# Fitting a minibinder to a nitrogen regulatory protein

This site posed a problem of mixed chemistry. Leucines and alanines, which favor nonpolar cover, lay close to arginines, histidines and glutamates, which need water or polar partners. A binder had to bury the first kind without stranding the second.

The target was a nitrogen regulatory protein from Chitinibacteraceae: MVTHPMNIAELIKPETILLDLNVSTRNRLFEEIARKLEQQYGLNRDQIVKSLIAREELGSTALGLGMALPHARLKGLTEAKAVYVRTTLALPFDAPDGKPVSHVLALLVPERATEAHLQLLASVAQLFSDQDFRQRLRSCATPDAVYQLFQTSAQA

The starting design was a helical minibinder of 74 residues: QETAEEIKAKIFKLNKMAVELGKKGGKDSLELIDEMAKFVKKEMKKNKDIDDFIVRIGMTDLLENMDEVKKELQ

Computed backbone of the complex, before any changes:
């Protein structure tokens, strides 16, 4: 069945937005993302960490400009899940532009991910390439503000 | 030479083919997915200088998908 491209605004929830996260390494970041997903959805934390690390080892998911889109397929998942994180300090992420990363959108997708997940990543990458959007993200003081920003920006 | 947009179209098409082969199953599907993976690795080397996020991420994700389909068919 051909489905409409999934919109990131439909995946972003205030409950999976982490602001000013104090971590110093990429692996610690993945652990916190996995902890949040376990808390909200009952997903297997260790499986998530392992999958994110394994995918990252195949090649950096950093977009550049301080942004990264770590993602992985997760066995047993029936629909995509997203976590947005803004870190206190920028992290090394092997970005193509050499810049460290402080804005992260993690995406967990069903095991047989199709063209839909790549279309989703493409739309998020386009959104993150907008300087106005990045400035607004940096200025958000609450998870609800981030949620509202995605609702208005991703649908416009 | 190929543009980033042409390469992205190939990535989407190959992902769709891999999913269909996984559904179909059988020895012929296993052989074809293996040949497709070889083709994708060749394309990655050929297009290593394309500076596009989706080309980079998509080729890697496509190979990962094919490898998983191959394991399930075995």
């Amino acid at each position: 069945m051909v489905t409409h491209p999934m919109n990131i605004a439909e995946l972003i929830k205030p409950e999976t937005i982490l602001l000013d996260l104090n971590v110093s390494t990429r692996n610690r970041l993945f652990e916190e993302i996995a902890r949040k997903l376990e808390q909200q959805y009952g997903l297997n934390r260790d499986q998530i960490v392992k999958s994110l690390i394994a995918r990252e080892e195949l090649g950096s998911t950093a977009l550049g400009l301080g942004m990264a889109l770590p993602h992985a397929r997760l066995k047993g998942l029936t629909e995509a899940k997203a976590v947005y994180v803004r870190t206190t300090l920028a992290l090394p992420f092997d970005a193509p532009d050499g810049k460290p990363v402080s804005h992260v959108l993690a995406l967990l997708v069903p095991e047989r991910a199709t063209e839909a997940h790549l279309q989703l990543l493409a739309s998020v990458a386009q959104l993150f390439s907008d300087q106005d959007f990045r400035q607004r993200l940096r200025s958000c003081a609450t998870p609800d503000a981030v949620y509202q920003l995605f609702q208005t920006s991703a649908q416009a | 030479q190929e543009t980033a947009e042409e390469i992205k179209a190939k990535i989407f098409k190959l992902n769709k083919m891999a999913v269909e082969l996984g559904k179909k199953g059988g020895k012929d599907s296993l052989e074809l997915i293996d040949e497709m993976a070889k083709f994708v690795k060749k394309e990655m080397k050929k297009n290593k200088d394309i500076d596009d996020f989706i080309v980079r991420i998509g080729m890697t994700d496509l190979l990962e998908n094919m490898d998983e389909v191959k394991k399930e068919l075995q």

All structures and binding changes here were computed from modelled interfaces, and none was measured. Each step edited the baseline, the best design up to that point.

## 1. Binder positions 60 and 68

The first step put aspartate in place of both Thr60 and Glu68, on the binder's third helix. Thr60 had packed against target Arg55 and Leu58, while Glu68 sat near the like charge of target Glu111.

Binding was expected to stay about the same, so the baseline stood. Asp60 only grazed the target, and Asp68 formed a salt bridge with target Arg73. Lost packing and better charge pairing may have cancelled.

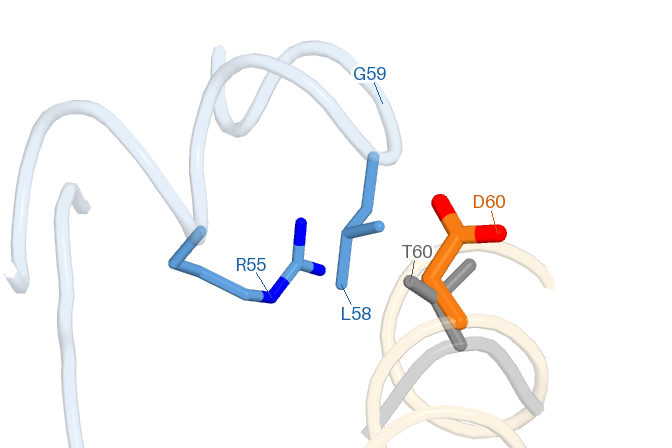
Aspartate in place of Thr60 near target Arg55, Leu58 and Gly59, with the old side chain gray, the new one orange and target residues blue. These views use one predicted model apiece and draw its polar contacts as dashes; the description keeps to bonds found in a majority of the models.

## 2. Binder positions 56 and 68

Next came methionine in place of Arg56 and glutamine in place of Glu68. Arg56, also on the third helix, had hydrogen-bonded to the backbone of target Ser60 and Ala62 and rested against Pro96.

The pair was expected to hurt and was dropped. Gln68 hydrogen-bonded to target Glu111, but Met56 held no lasting contact. Methionine cannot donate arginine's hydrogen bonds, a plausible cost in this baseline, though neither edit was isolated.

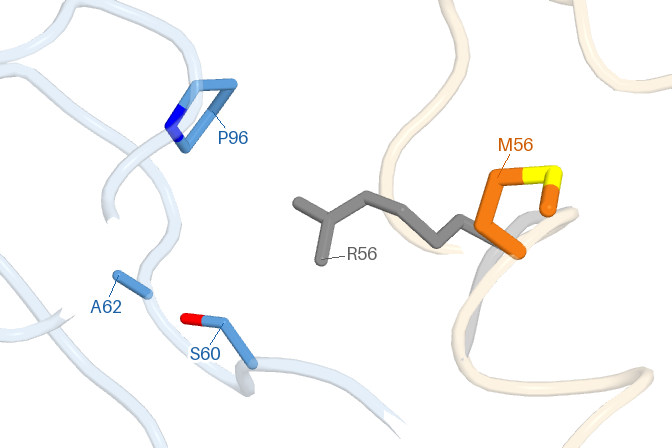
Methionine in place of Arg56, with target Ser60, Ala62 and Pro96.

## 3. Binder positions 56 and 57

Methionine in place of Arg56 returned, with tyrosine in place of Ile57, which had packed on target Thr61.

These edits were expected to hurt badly and were discarded. The model found no reliable docking, leaving no contacts to interpret. A bulky ring may have crowded the target's loop just as the arginine's bonds disappeared.

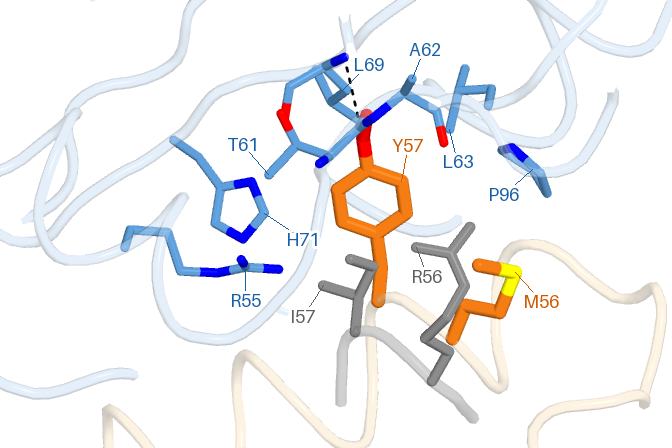
Tyrosine in place of Ile57 and methionine in place of Arg56, with target residues including Arg55, Thr61, Ala62 and Pro96.

## 4. Binder positions 2 and 22

This step tried leucine in place of Glu2, near the binder's amino terminus, and histidine in place of Gly22, on its first helix. Neither original residue had a stable target contact.

No real change was expected, and the baseline remained. Leu2 stayed out of contact and His22 merely brushed target Arg112, so both were probably too peripheral to matter.

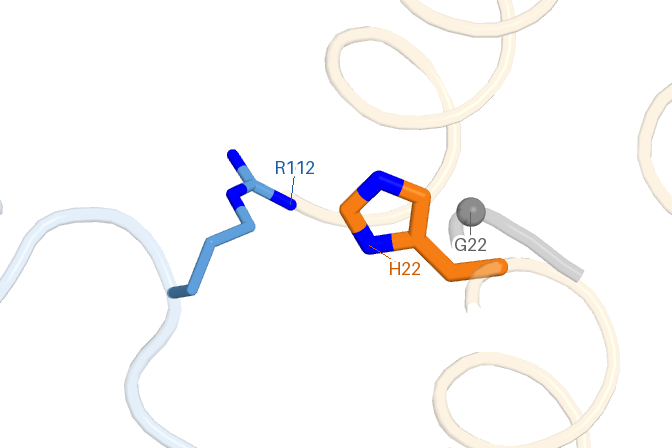
Histidine in place of Gly22, with target Arg112.

## 5. Binder positions 12 and 64

The edits were leucine in place of Phe12 and lysine in place of Glu64. From the first helix, Phe12 had covered target Glu115, Leu118 and Gln119. Glu64, on the third, had packed on target Leu58 and paired with Arg73.

Together they were expected to hurt, and neither was kept. Leu12 no longer reached Gln119, and Lys64 retained the packing without the salt bridge. Reduced coverage, reversed charge or both could have been responsible.

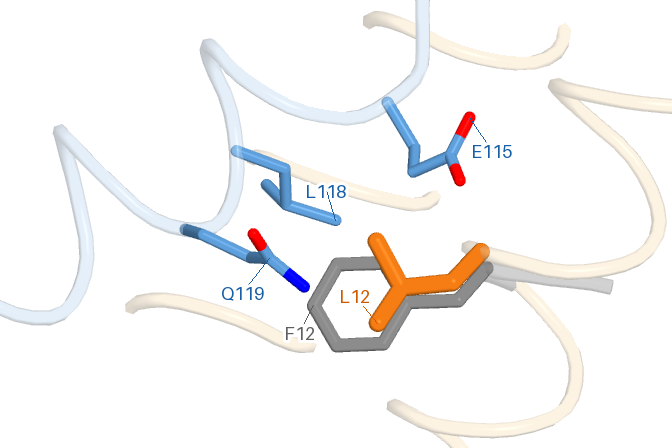
Leucine in place of Phe12, with target Glu115, Leu118 and Gln119.

## 6. Binder positions 12 and 56

Isoleucine in place of Phe12 was combined with tyrosine in place of Arg56, altering the contacts with both the target's Leu118 helix and its Ser60 loop.

This was expected to hurt greatly and was rejected. No trustworthy bound arrangement emerged. Disturbing two separate footholds may have been too much, but their shares could not be separated.

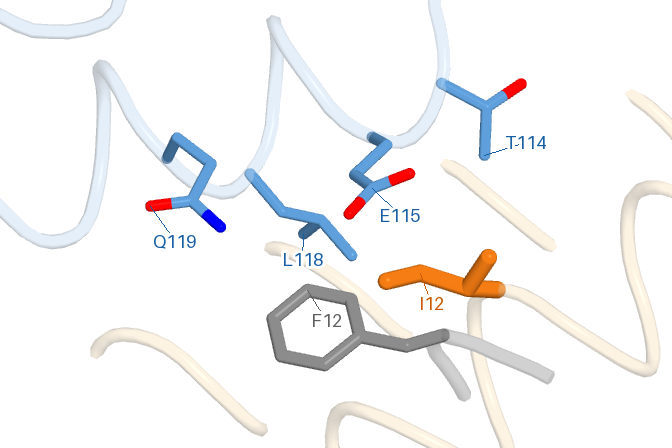
Isoleucine in place of Phe12, with target Thr114, Glu115, Leu118 and Gln119.

## 7. Binder positions 68 and 69

Here the third helix received serine in place of Glu68, the neighbor of target Glu111, and proline in place of Val69, which had no persistent contact.

The variant was expected to hurt severely and was abandoned. Its placement on the target was uncertain. Proline lacks the backbone hydrogen that helices rely on, making a distorted helix the likely, though unproven, cause.

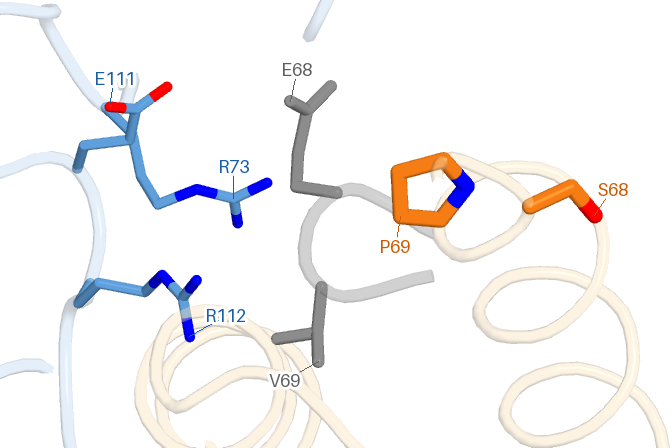
Serine in place of Glu68 and proline in place of Val69, laid onto the earlier design's pose beside target Arg73, Glu111 and Arg112.

## 8. Binder positions 64 and 72

Arginine in place of Glu64 came with alanine in place of Glu72. The glutamates had formed salt bridges with target Arg73 and Arg112 respectively, and Glu72 also lay near target Glu111.

Little difference was expected, leaving the baseline unchanged. Arg64 still packed on target Leu58, while Ala72 scarcely reached Arg112. Both bridges therefore seemed dispensable, although new contacts from binder Asn15 and Lys16 may have compensated. This cast some suspicion on the Phe12 edit in step 5.

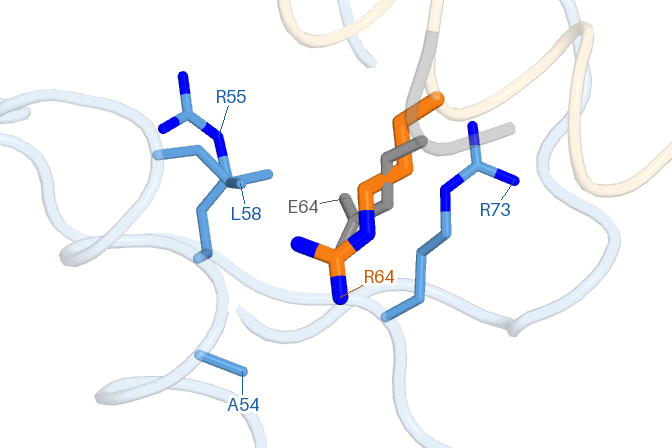
Arginine in place of Glu64, with target Ala54, Arg55, Leu58 and Arg73.

## 9. Binder positions 68 and 72

Threonine in place of Glu68 and tryptophan in place of Glu72 removed the two acids near target Glu111, including the partner of Arg112.

The effect was expected to be neutral, so the edits were set aside. Thr68 made only glancing contact, and Trp72 lay against Arg112. Packing and relieved repulsion may simply have repaid the lost salt bridge.

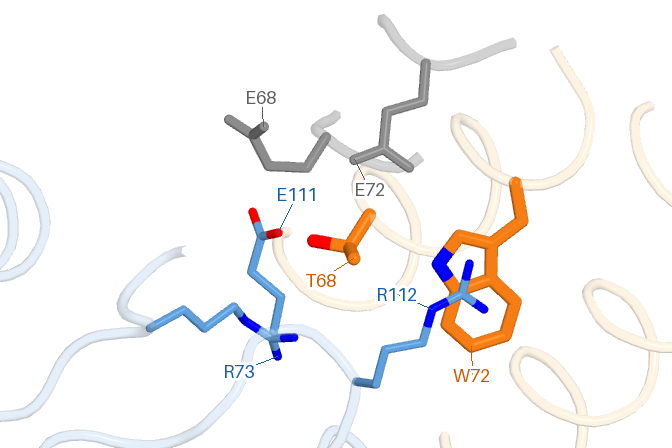
Threonine in place of Glu68 and tryptophan in place of Glu72, with target Arg73, Glu111 and Arg112.

## 10. Binder position 69

The sole edit was phenylalanine in place of Val69, which had made no lasting contact.

It was expected to help and entered the baseline. Phe69 packed on target Arg112, probably because the ring spanned a gap that valine could not, and aromatic faces suit arginine. Contacts also shifted elsewhere: binder Lys16 gained packing on target Glu115, while binder Asp61 lost its hydrogen bond to target His117.

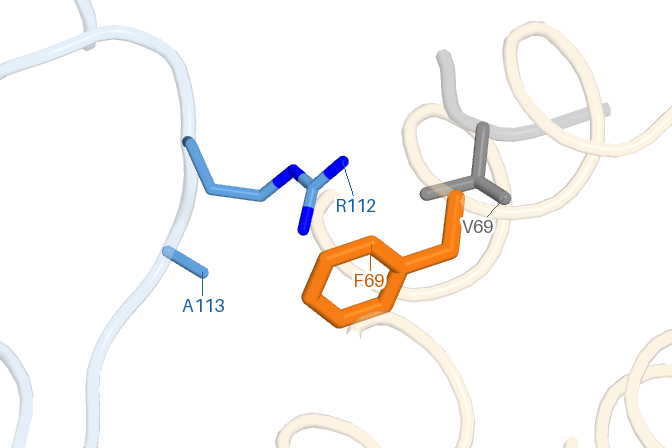
Phenylalanine in place of Val69, with target Arg112 and Ala113.

## 11. Binder positions 22 and 58

Histidine in place of Gly22 was tried again, with leucine in place of Gly58 on the third helix. In this baseline the glycines just skimmed target Arg112 and Leu118 respectively.

The combination was expected to help, and both edits were carried forward. The binder's new Leu58 packed on target Leu118 and Leu121, while His22 had no stable contact. Given step 4, leucine was the likelier contributor, filling a nonpolar space and favoring a helix more than glycine does.

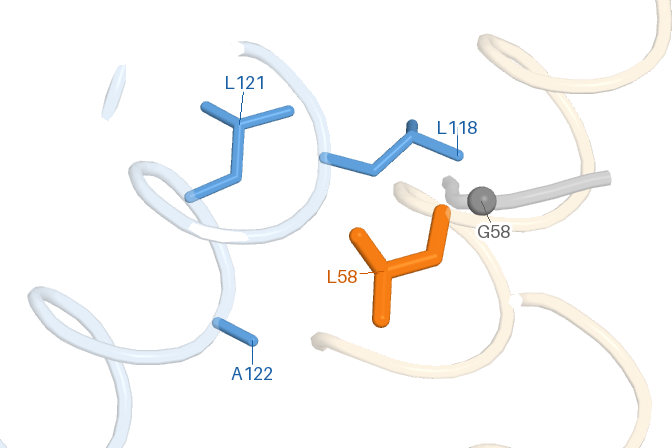
Leucine in place of Gly58, with target Leu118, Leu121 and Ala122.

## 12. Binder positions 44 and 65

This step introduced lysine in place of Met44, a second-helix residue with no firm contact, and isoleucine in place of Asn65. On the third helix, Asn65 had hydrogen-bonded to target Arg73 and packed on Thr114.

These edits were expected to help and made the new baseline. Ile65 packed on both Arg73 and Thr114, whereas Lys44 only grazed target Leu58. Binder Glu68 gained a salt bridge with Arg73, and binder Asn15 a hydrogen bond to Thr114. Isoleucine may have covered those target residues' carbon atoms while leaving their polar tips free, but it was never tested alone.

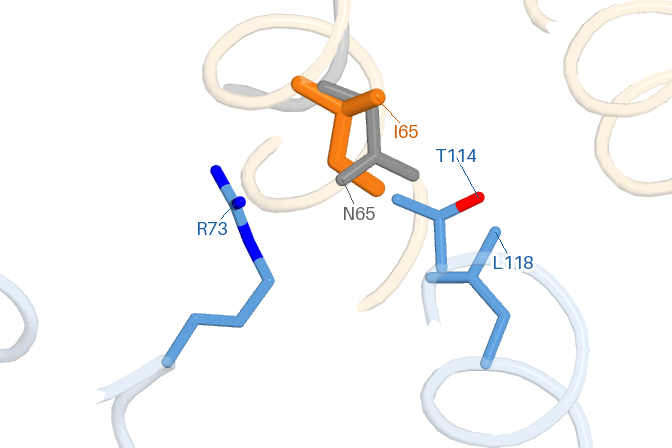
Isoleucine in place of Asn65, with target Arg73, Thr114 and Leu118.

## 13. Binder position 56

Tyrosine in place of Arg56 was now tested by itself. By this point the arginine no longer held a steady target contact.

Binding was expected to be essentially unchanged, and arginine stayed. Tyr56 found no stable partner either. With the early hydrogen bonds already gone, there was apparently little to lose, so a position's importance can depend on the surrounding design.

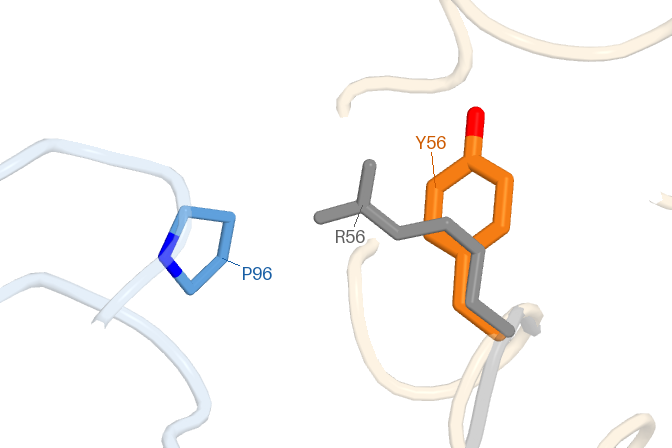
Tyrosine in place of Arg56, with target Pro96.

## 14. Binder positions 19 and 56

Aspartate in place of Val19 accompanied tyrosine in place of the disengaged Arg56. Val19, on the first helix, had lightly touched target Thr114.

Neither gain nor loss was expected, and the baseline held. Tyr56 remained disengaged. Asp19 hydrogen-bonded to Thr114, but binder Asn15 lost its bond to that residue, suggesting an even exchange.

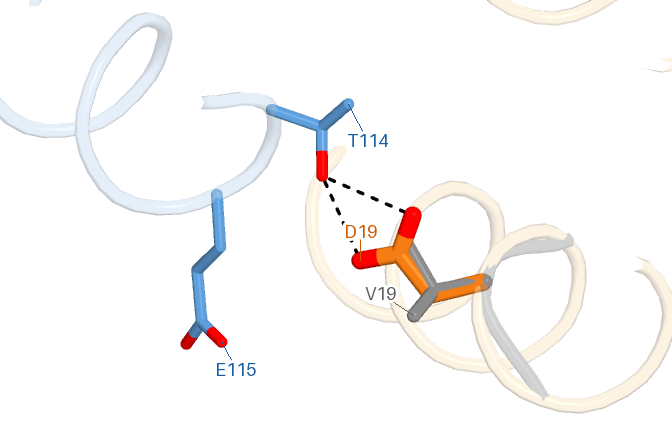
Aspartate in place of Val19, with target Thr114 and Glu115.

## 15. Binder position 16

The first helix received arginine in place of Lys16, which had packed on target Glu115 and formed a salt bridge with it.

The swap was expected to make little difference and was not adopted. Arg16 reproduced both contacts, suggesting that either long, positive side chain served.

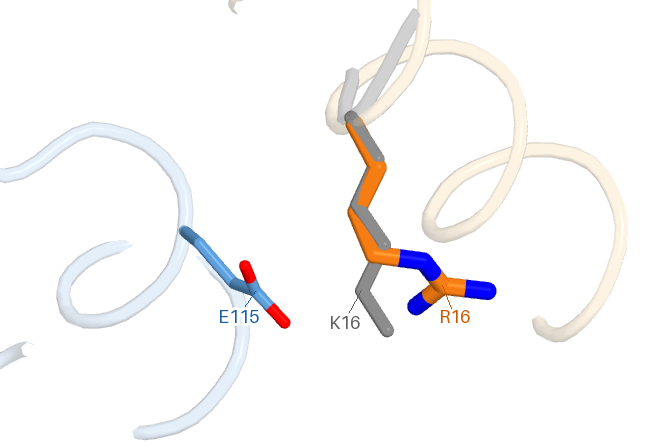
Arginine in place of Lys16, with target Glu115.

## 16. Binder positions 16 and 58

Arginine in place of Lys16, the partner of target Glu115, was paired with glutamine in place of binder Leu58, which had covered target Leu118 and Leu121.

This was expected to hurt, so the baseline was retained. Arg16 kept its contacts. Gln58 packed on Leu118 and hydrogen-bonded to its backbone but lost Leu121. Since the arginine edit alone had been neutral, glutamine was the probable cause, its polar amide being poor cover for leucines.

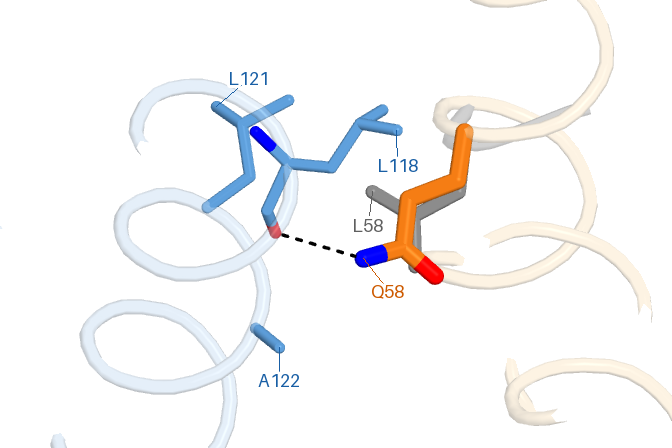
Glutamine in place of binder Leu58, with target Leu118, Leu121 and Ala122.

## The best design and what the target favors

The baseline from step 12 was the best overall, with a confidently modelled interface and predicted binding far better than the start. It carried His22, Lys44, Leu58, Ile65 and Phe69.

Its sequence was: QETAEEIKAKIFKLNKMAVELHKKGGKDSLELIDEMAKFVKKEKKKNKDIDDFIVRILMTDLLEIMDEFKKELQ

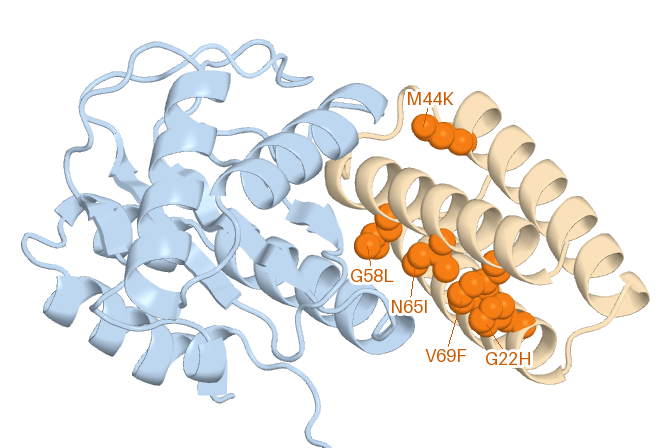
The final complex, with the target pale blue, the binder pale orange and side chains that differ from the start as orange spheres.

The predictions favored a nonpolar core: binder Phe12 and Leu58 over target Leu118, binder Ile54 and Leu58 against target Leu121, and binder Phe53 and Ile57 along the target loop from Thr61 to Gly64. They also favored an aromatic ring at binder position 69, although its Arg112 contact did not persist in the final model, and probably a branched nonpolar residue at 65.

Polar partners completed the modelled interface. Binder Asp61 met target Arg55 and His71, binder Asn15 bonded to target Thr114, and lysine or arginine at binder position 16 paired with target Glu115. The acids at binder positions 64, 68 and 72 met target arginines but appeared replaceable.

The predictions argued against a polar side chain at binder position 58. Less certainly, because the edits came in pairs, they argued against shrinking Phe12, enlarging Ile57, removing Arg56 while it still bonded to the target's backbone, and placing proline in the third helix.